# Substitutions in a minibinder against a DinB-like protein

The site on this Bacteroidota DinB-like domain-containing protein mixes charged and polar side chains with nonpolar patches, spread over helix, strand and loop. A binder must cover the nonpolar surface while replacing the water that the polar groups lose.

Target sequence: MLPSPQSVANRINYLCDLLPDKFRLIPAEEFSFKPHPDKWSRKEILGHLLDSAANNHQRFVRGQLEDTPVIFYQQDNWVRVQAYQSANVALLISCWVSYNRHLAHVISQLTPENLKKQCRDKDGAAVTLAFLIEDYVQHLEHHLKQITDY

Starting binder sequence: SDDDYDYALEKELRRLRDDVFYGNVAGMSERQKRRLYRRLRRRIRRVRRELRERFPAEARELAEDFDEIEEKLSELERQ

Structure prediction before any mutation:
């Protein structure tokens, strides 16, 4: 069963209430630890979630305005060039919270008509905004559970 | 990576559900629709088989989701 826009927005806001204090408890050396050079640290994962927010912000807005816009990005390249390992942790956490609260607002305003509108991913397949808001939360929590237990 | 987790397969299931329940077939001929539905059924069965082989506990958990998608597709094929 597909979740409603309101249930998705409520989940995002709940995570924004719960997780910043948990992130702040992670020692800096553990946050930055890379288990392998080819694997993201928890800090880089948080940065990737900022990138995911940015890409999906485009989808949620442009999907309502354009006819099936093509919106995707190169995840590993984005993490690499943003140098999250040297970024300020408190700033990353603050950005993550504030951006996700805004995305929750945007999602909460989607109408049934707008949920049927589509974007194209890198494989050329069209997907609805209904799929994209659900996938945003599923992807978000997939990665959040790699950062901390909850 | 995302490719090694049940997330990637679960995402593909959610994409298949989106295609089956919300796919836009406006303007397609009956022949075009039949080709689309055959391709979707092949995708569903491939994903279901891969999930059963790699993540059997997850496959059992998602069995009702797959059944729902396949039933909807069968309804579309009968129209």
């Amino acid at each position: 069963m597909l979740p409603s826009p309101q249930s998705v927005a409520n989940r995002i806001n709940y995570l924004c209430d719960l997780l910043p204090d948990k992130f702040r408890l992670i020692p800096a050396e553990e946050f930055s630890f890379k288990p392998h050079p080819d694997k993201w640290s928890r800090k880089e994962i948080l940065g990737h979630l900022l990138d995911s927010a940015a890409n999906n912000h485009q989808r949620f807005v442009r999907g309502q305005l354009e006819d099936t816009p093509v919106i995707f990005y190169q995840q590993d390249n984005w993490v690499r060039v943003q140098a999250y390992q040297s970024a300020n942790v408190a700033l990353l956490i603050s950005c993550w919270v504030s951006y996700n609260r805004h995305l929750a607002h945007v999602i909460s305003q989607l109408t049934p008509e707008n949920l049927k509108k589509q974007c194209r991913d890198k494989d050329g397949a069209a997907v609805t905004l209904a799929f994209l808001i659900e996938d945003y939360v599923q992807h978000l929590e997939h990665h959040l559970k790699q950062i901390t237990d909850y | 990576s995302d490719d090694d987790y049940d997330y990637a397969l679960e995402k593909e299931l959610r994409r298949l559900r989106d295609d089956v329940f919300y796919g836009n077939v406006a303007g397609m001929s009956e022949r075009q629709k039949r080709r689309l539905y055959r391709r979707l059924r092949r995708r569903i069965r491939r994903v279901r088989r891969e999930l059963r082989e790699r993540f059997p506990a997850e496959a059992r958990e998602l069995a009702e989701d797959f059944d729902e998608i396949e039933e909807k597709l069968s309804e579309l094929e009968r129209q």

All structures and binding changes here come from a computational assessment of predicted interfaces, not from measurement. Each candidate is made from, and compared with, the working design, which is the best so far.

## R17Y

R17Y leaves predicted binding about the same. In binder helix 1, Arg17 only grazes target Met1, whereas tyrosine rests against it. The closer contact brings no evident benefit, and arginine stays.

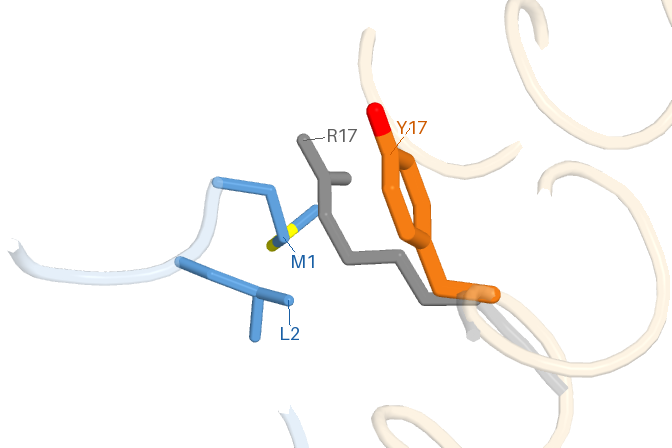
R17Y near target Met1 and Leu2, with the old side chain gray, the new one orange and target residues blue. Throughout, dashed lines are the polar contacts of just the one model drawn; a bond that most other predictions lack is treated as absent in the text.

## Y22F

Y22F comes out level in the prediction and is not kept. Either ring at this helix 1 position lies against target Leu2 and Thr128, suggesting that the hydroxyl adds little.

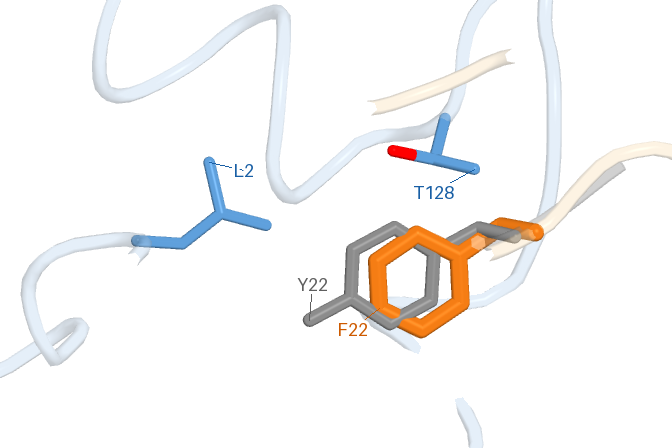
Y22F beside target Leu2 and Thr128.

## R14K

R14K is predicted to weaken binding. Binder Arg14, in helix 1, forms a salt bridge with target Asp135 and contacts Phe131, Glu134 and Gln138. Lysine keeps the charge without the broad guanidinium group, but this candidate cannot be placed reliably, so the cause remains uncertain.

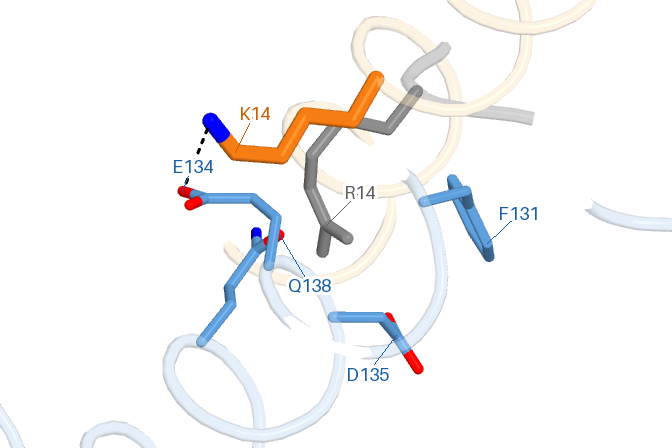
R14K with target Phe131, Glu134, Asp135 and Gln138.

## D18H

The predicted effect of D18H is neutral, and aspartate stays. Both residues at this helix 1 position contact target Phe131 and hydrogen-bond to the backbone and side chain of Thr128. Histidine also reaches target Val127. Hydrogen bonding may matter more here than charge.

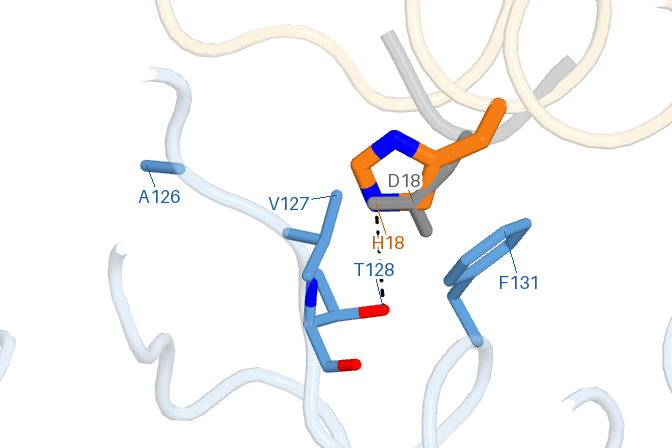
D18H with target Val127, Thr128 and Phe131.

## D19A

D19A far outperforms the working design in silico and replaces it. Asp19, in binder helix 1, only brushes target Ala126, while alanine lightly touches Ala125, Ala126 and Val127. Removing an unpaired carboxylate beside this nonpolar strand plausibly lowers the cost of shedding water. The binder also shifts: its Asp4 and Arg14 gain hydrogen bonds to target His142 and Gln138, respectively, while its Tyr7 loses one to target Asp135.

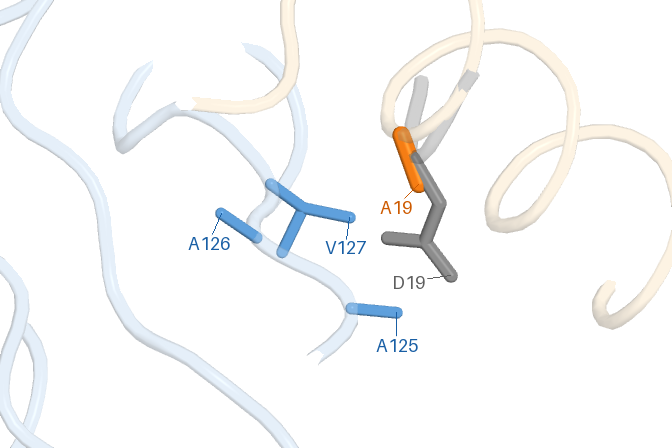
D19A near target Ala125, Ala126 and Val127, with the old binder laid onto the new pose.

## R14Y

R14Y performs about as well in silico and is not adopted. Tyrosine gives up arginine's salt bridge to target Asp135 and hydrogen bond to Gln138, and scarcely meets Phe131. Those bonds appear dispensable in this background, and the contacts do not explain why lysine fares worse in the earlier one.

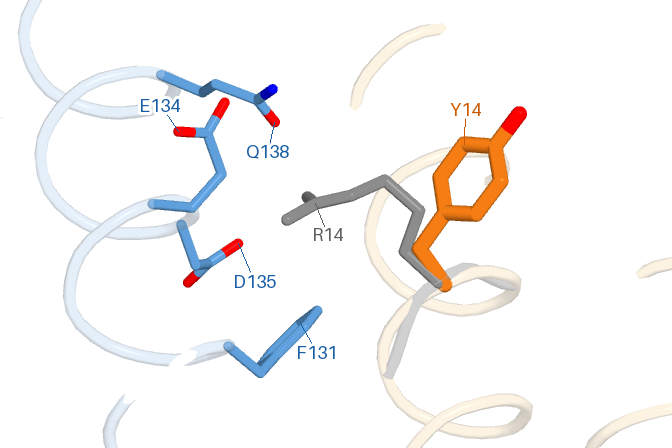
R14Y with target Phe131, Glu134, Asp135 and Gln138.

## R54A

R54A is predicted to strengthen binding and is carried forward. Neither residue at this helix 2 position makes a lasting target contact. Binder Asp18 gains packing with target Thr128 and binder Leu36 loses it with target Ala125, so the benefit is presumably indirect.

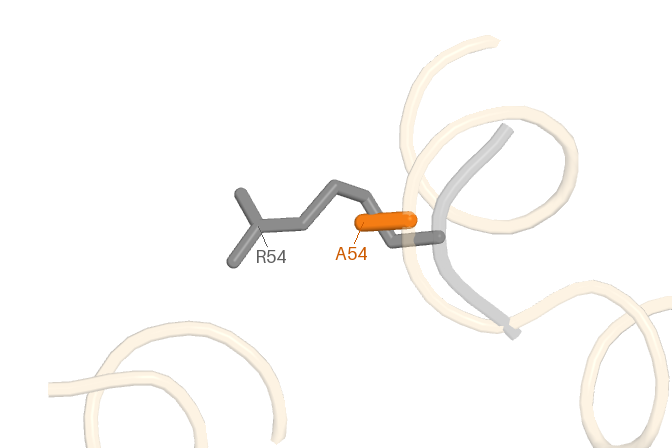
R54A, with no target residue close enough to draw.

## D3A, A8R and L36R

Together, D3A, A8R and L36R come out far behind in the prediction. In helix 1, position 3 still skims target His142 and position 8 remains unengaged. In helix 2, arginine loses leucine's packing against target Gly124. The binder shifts and its Tyr7 and Arg14 lose hydrogen bonds, but no single substitution can be blamed.

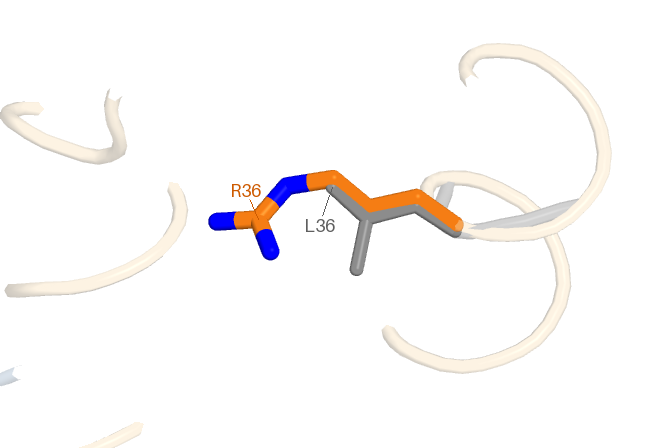
L36R, with the old binder laid onto the new pose and no target residue in drawing range.

## L13R

L13R is expected to hurt binding. Neither side chain at this helix 1 position steadily engages the target, so the contacts offer no clear explanation. Arginine might disturb the binder's own packing.

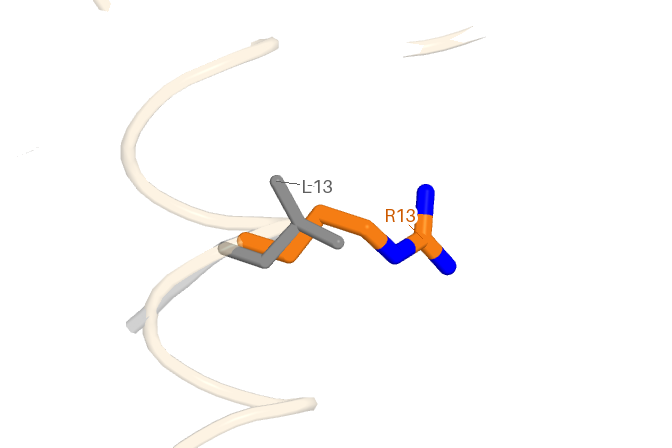
L13R, with no target residue near enough to show.

## N24D

The predicted effect of N24D is strongly negative. Binder Asn24, in a loop, hydrogen-bonds to target Thr68 and uses its own backbone to bond with target Gln118 and Arg120. Aspartate retains none of these links, and the pose changes. Although similar in size, it adds a charge and lacks the amide's hydrogen-bond donor, either of which could unseat the loop.

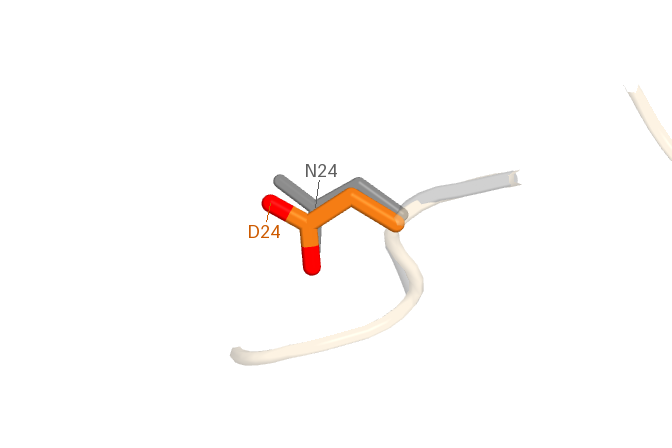
N24D, with the old binder laid onto the new pose and no target residue close enough to draw.

## Y7T

Y7T underperforms in silico by a wide margin. Tyr7, in binder helix 1, lies against target His139 and His142 and hydrogen-bonds to the His139 backbone. Threonine loses these contacts, probably for lack of reach, and nearby binder Asp4 loses its bonds to target His142 and Gln146.

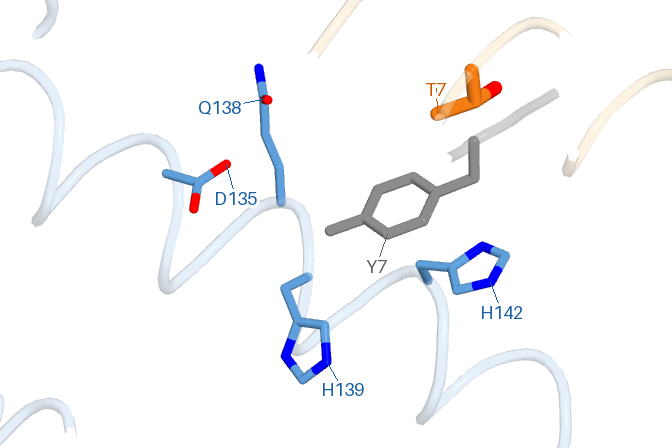
Y7T with target Asp135, Gln138, His139 and His142.

## D3S

D3S comes out behind in the prediction. Asp3, early in binder helix 1, only grazes target His142, and serine makes no stable contact. Binder Tyr7 also loses its bond to the target His139 backbone, suggesting an indirect cost.

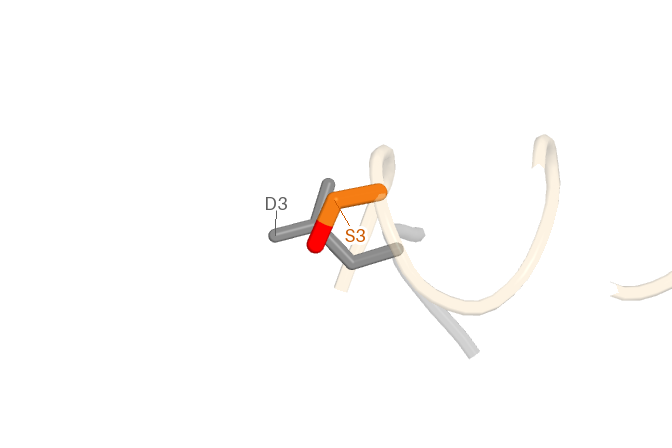
D3S, with no target residue in drawing range.

## K11R, M28L and E68Q

K11R, M28L and E68Q are together expected to help binding, and all enter the working design. In helix 1, Arg11 keeps lysine's salt bridge to target Asp135 and adds packing against Asp135 and His139. In the binder loop, Leu28 settles against target Arg120, which methionine hardly touches. Position 68, in helix 3, remains unengaged. Closer packing may explain the gain, although the contributions cannot be separated.

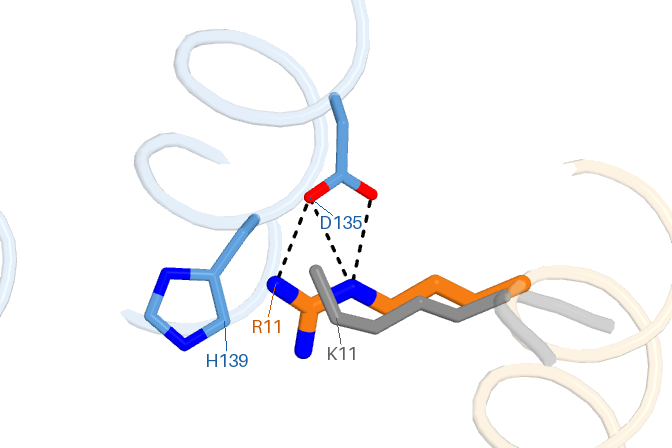
K11R beside target Asp135 and His139.

## A19S

A19S makes little predicted difference, so alanine stays. Serine replaces light contacts along the target strand with a hydrogen bond to its Ala126 backbone, which may merely repay the cost of desolvating the hydroxyl. Either small, uncharged residue seems to fit.

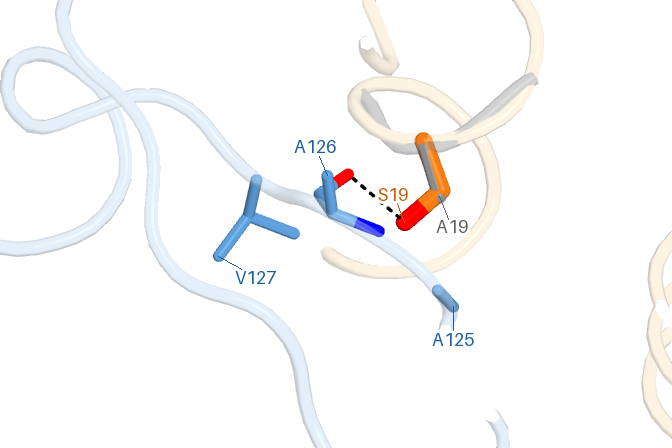
A19S beside target Ala125, Ala126 and Val127.

## R43H

R43H underperforms in silico. From binder helix 2, Arg43 forms salt bridges with target Asp121 and Asp123, whereas histidine offers only a hydrogen bond to Asp123. A shorter, mostly neutral side chain probably complements this acidic pair less well.

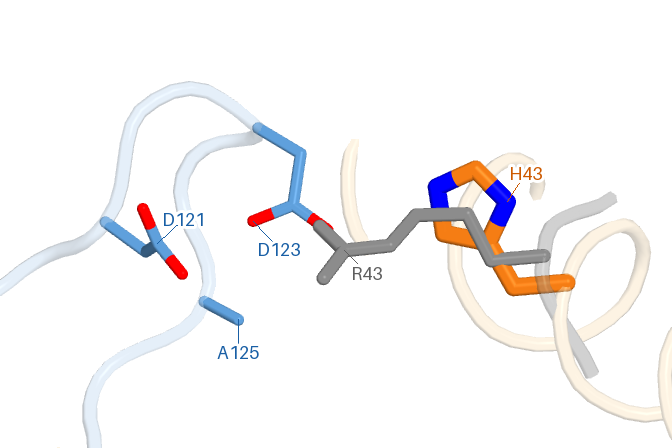
R43H with target Asp121, Asp123 and Ala125.

## L40R

L40R is predicted to weaken binding sharply. Leu40, in binder helix 2, lightly touches target Ala125, and arginine skims both Ala125 and Ala126. Binder Asp4, Tyr7 and Leu28 each lose an interaction. As at binder position 19, charge may be poorly accommodated beside these alanines.

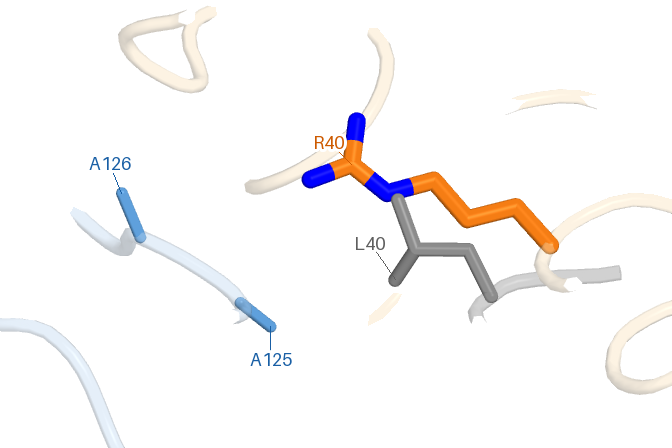
L40R near target Ala125 and Ala126.

## N24Y, R39N and L40I

The combination of N24Y, R39N and L40I falls far behind in the prediction. Binder Tyr24 loses the loop's hydrogen bonds and only brushes target Gln118. In helix 2, Asn39 loses arginine's packing against target Asp123 and its bond to that residue's backbone, while Ile40 loses a faint contact with target Ala125. The binder shifts, and the cost cannot be apportioned.

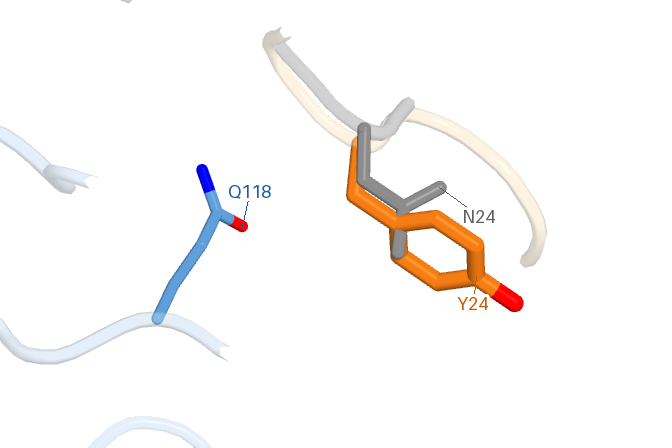
N24Y near target Gln118, with the old binder laid onto the new pose.

## Y7F, R15S and R43V

For Y7F, R15S and R43V together, the predicted effect is negative. Binder Phe7 contacts target Gln138, His139 and His142 but lacks the hydroxyl to bond with the His139 backbone. Ser15, in binder helix 1, still meets target Phe131 but loses the salt bridge to Asp135. Binder Val43 loses those to target Asp121 and Asp123. Any of these polar losses could contribute.

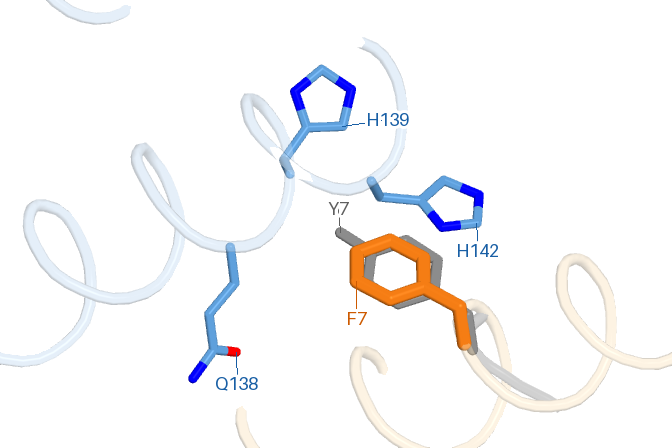
Y7F beside target Gln138, His139 and His142.

## D4Y, N24L and R43I

D4Y, N24L and R43I are jointly expected to hurt binding greatly. They remove side chains that bond, respectively, to target His142 and Gln146, to Thr68, and to Asp121 and Asp123. No reliable pose emerges, so the new contacts are unknown, but losing several polar anchors is a plausible cause.

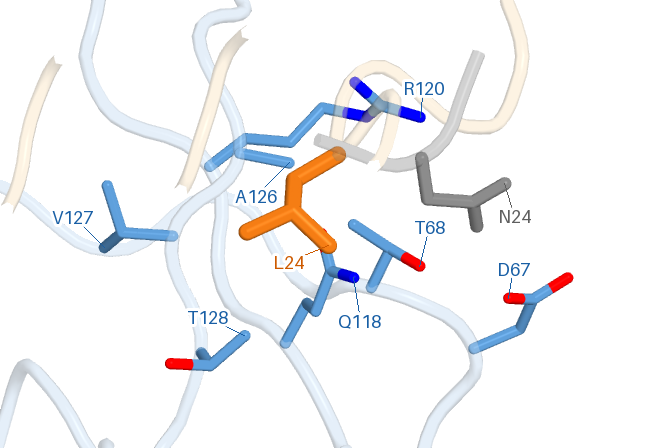
N24L laid onto the earlier design's pose, near target residues including Thr68, Gln118 and Arg120.

## The final design and what the target wants

The best design carries K11R, D19A, M28L, R54A and E68Q. It far outperforms the start in silico, with a confidently predicted interface.

Final binder sequence: SDDDYDYALERELRRLRDAVFYGNVAGLSERQKRRLYRRLRRRIRRVRRELREAFPAEARELAEDFDQIEEKLSELERQ

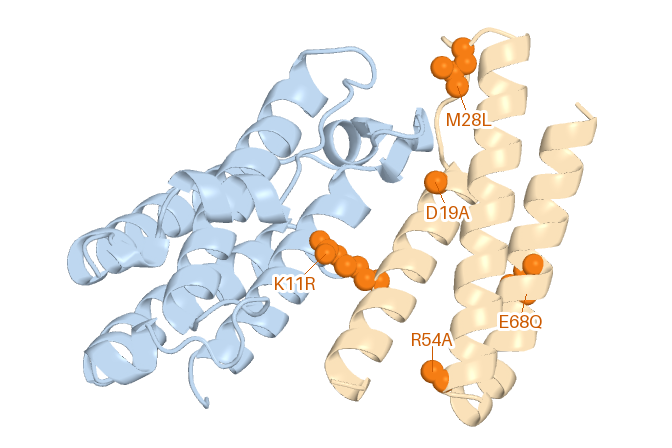
The final complex, with the target pale blue, the binder pale orange and side chains that differ from the start as orange spheres.

Along binder helix 1, the predictions favor tyrosine at position 7 to reach target His139 and His142, with Asp4 bonding to target His142 and Gln146. Arginines at positions 11 and 15 pair with target Asp135, and either aspartate or histidine at position 18 bonds to target Thr128. In the binder loop, the favored arrangement has Asn24 linked to target Thr68, Gln118 and Arg120, and Leu28 lying against that arginine. In helix 2, long, basic Arg39 and Arg43 meet the target's acidic patch at Asp121 and Asp123, while binder Leu36 covers target Gly124 and Ala125.

Beside the target's nonpolar strand, the predictions favor a small, uncharged residue at binder position 19 and leucine at 40. They disfavor charge at those two positions, replacing Asn24, shortening Tyr7 or Arg43, and even some changes with little direct contact, such as D3S and L13R.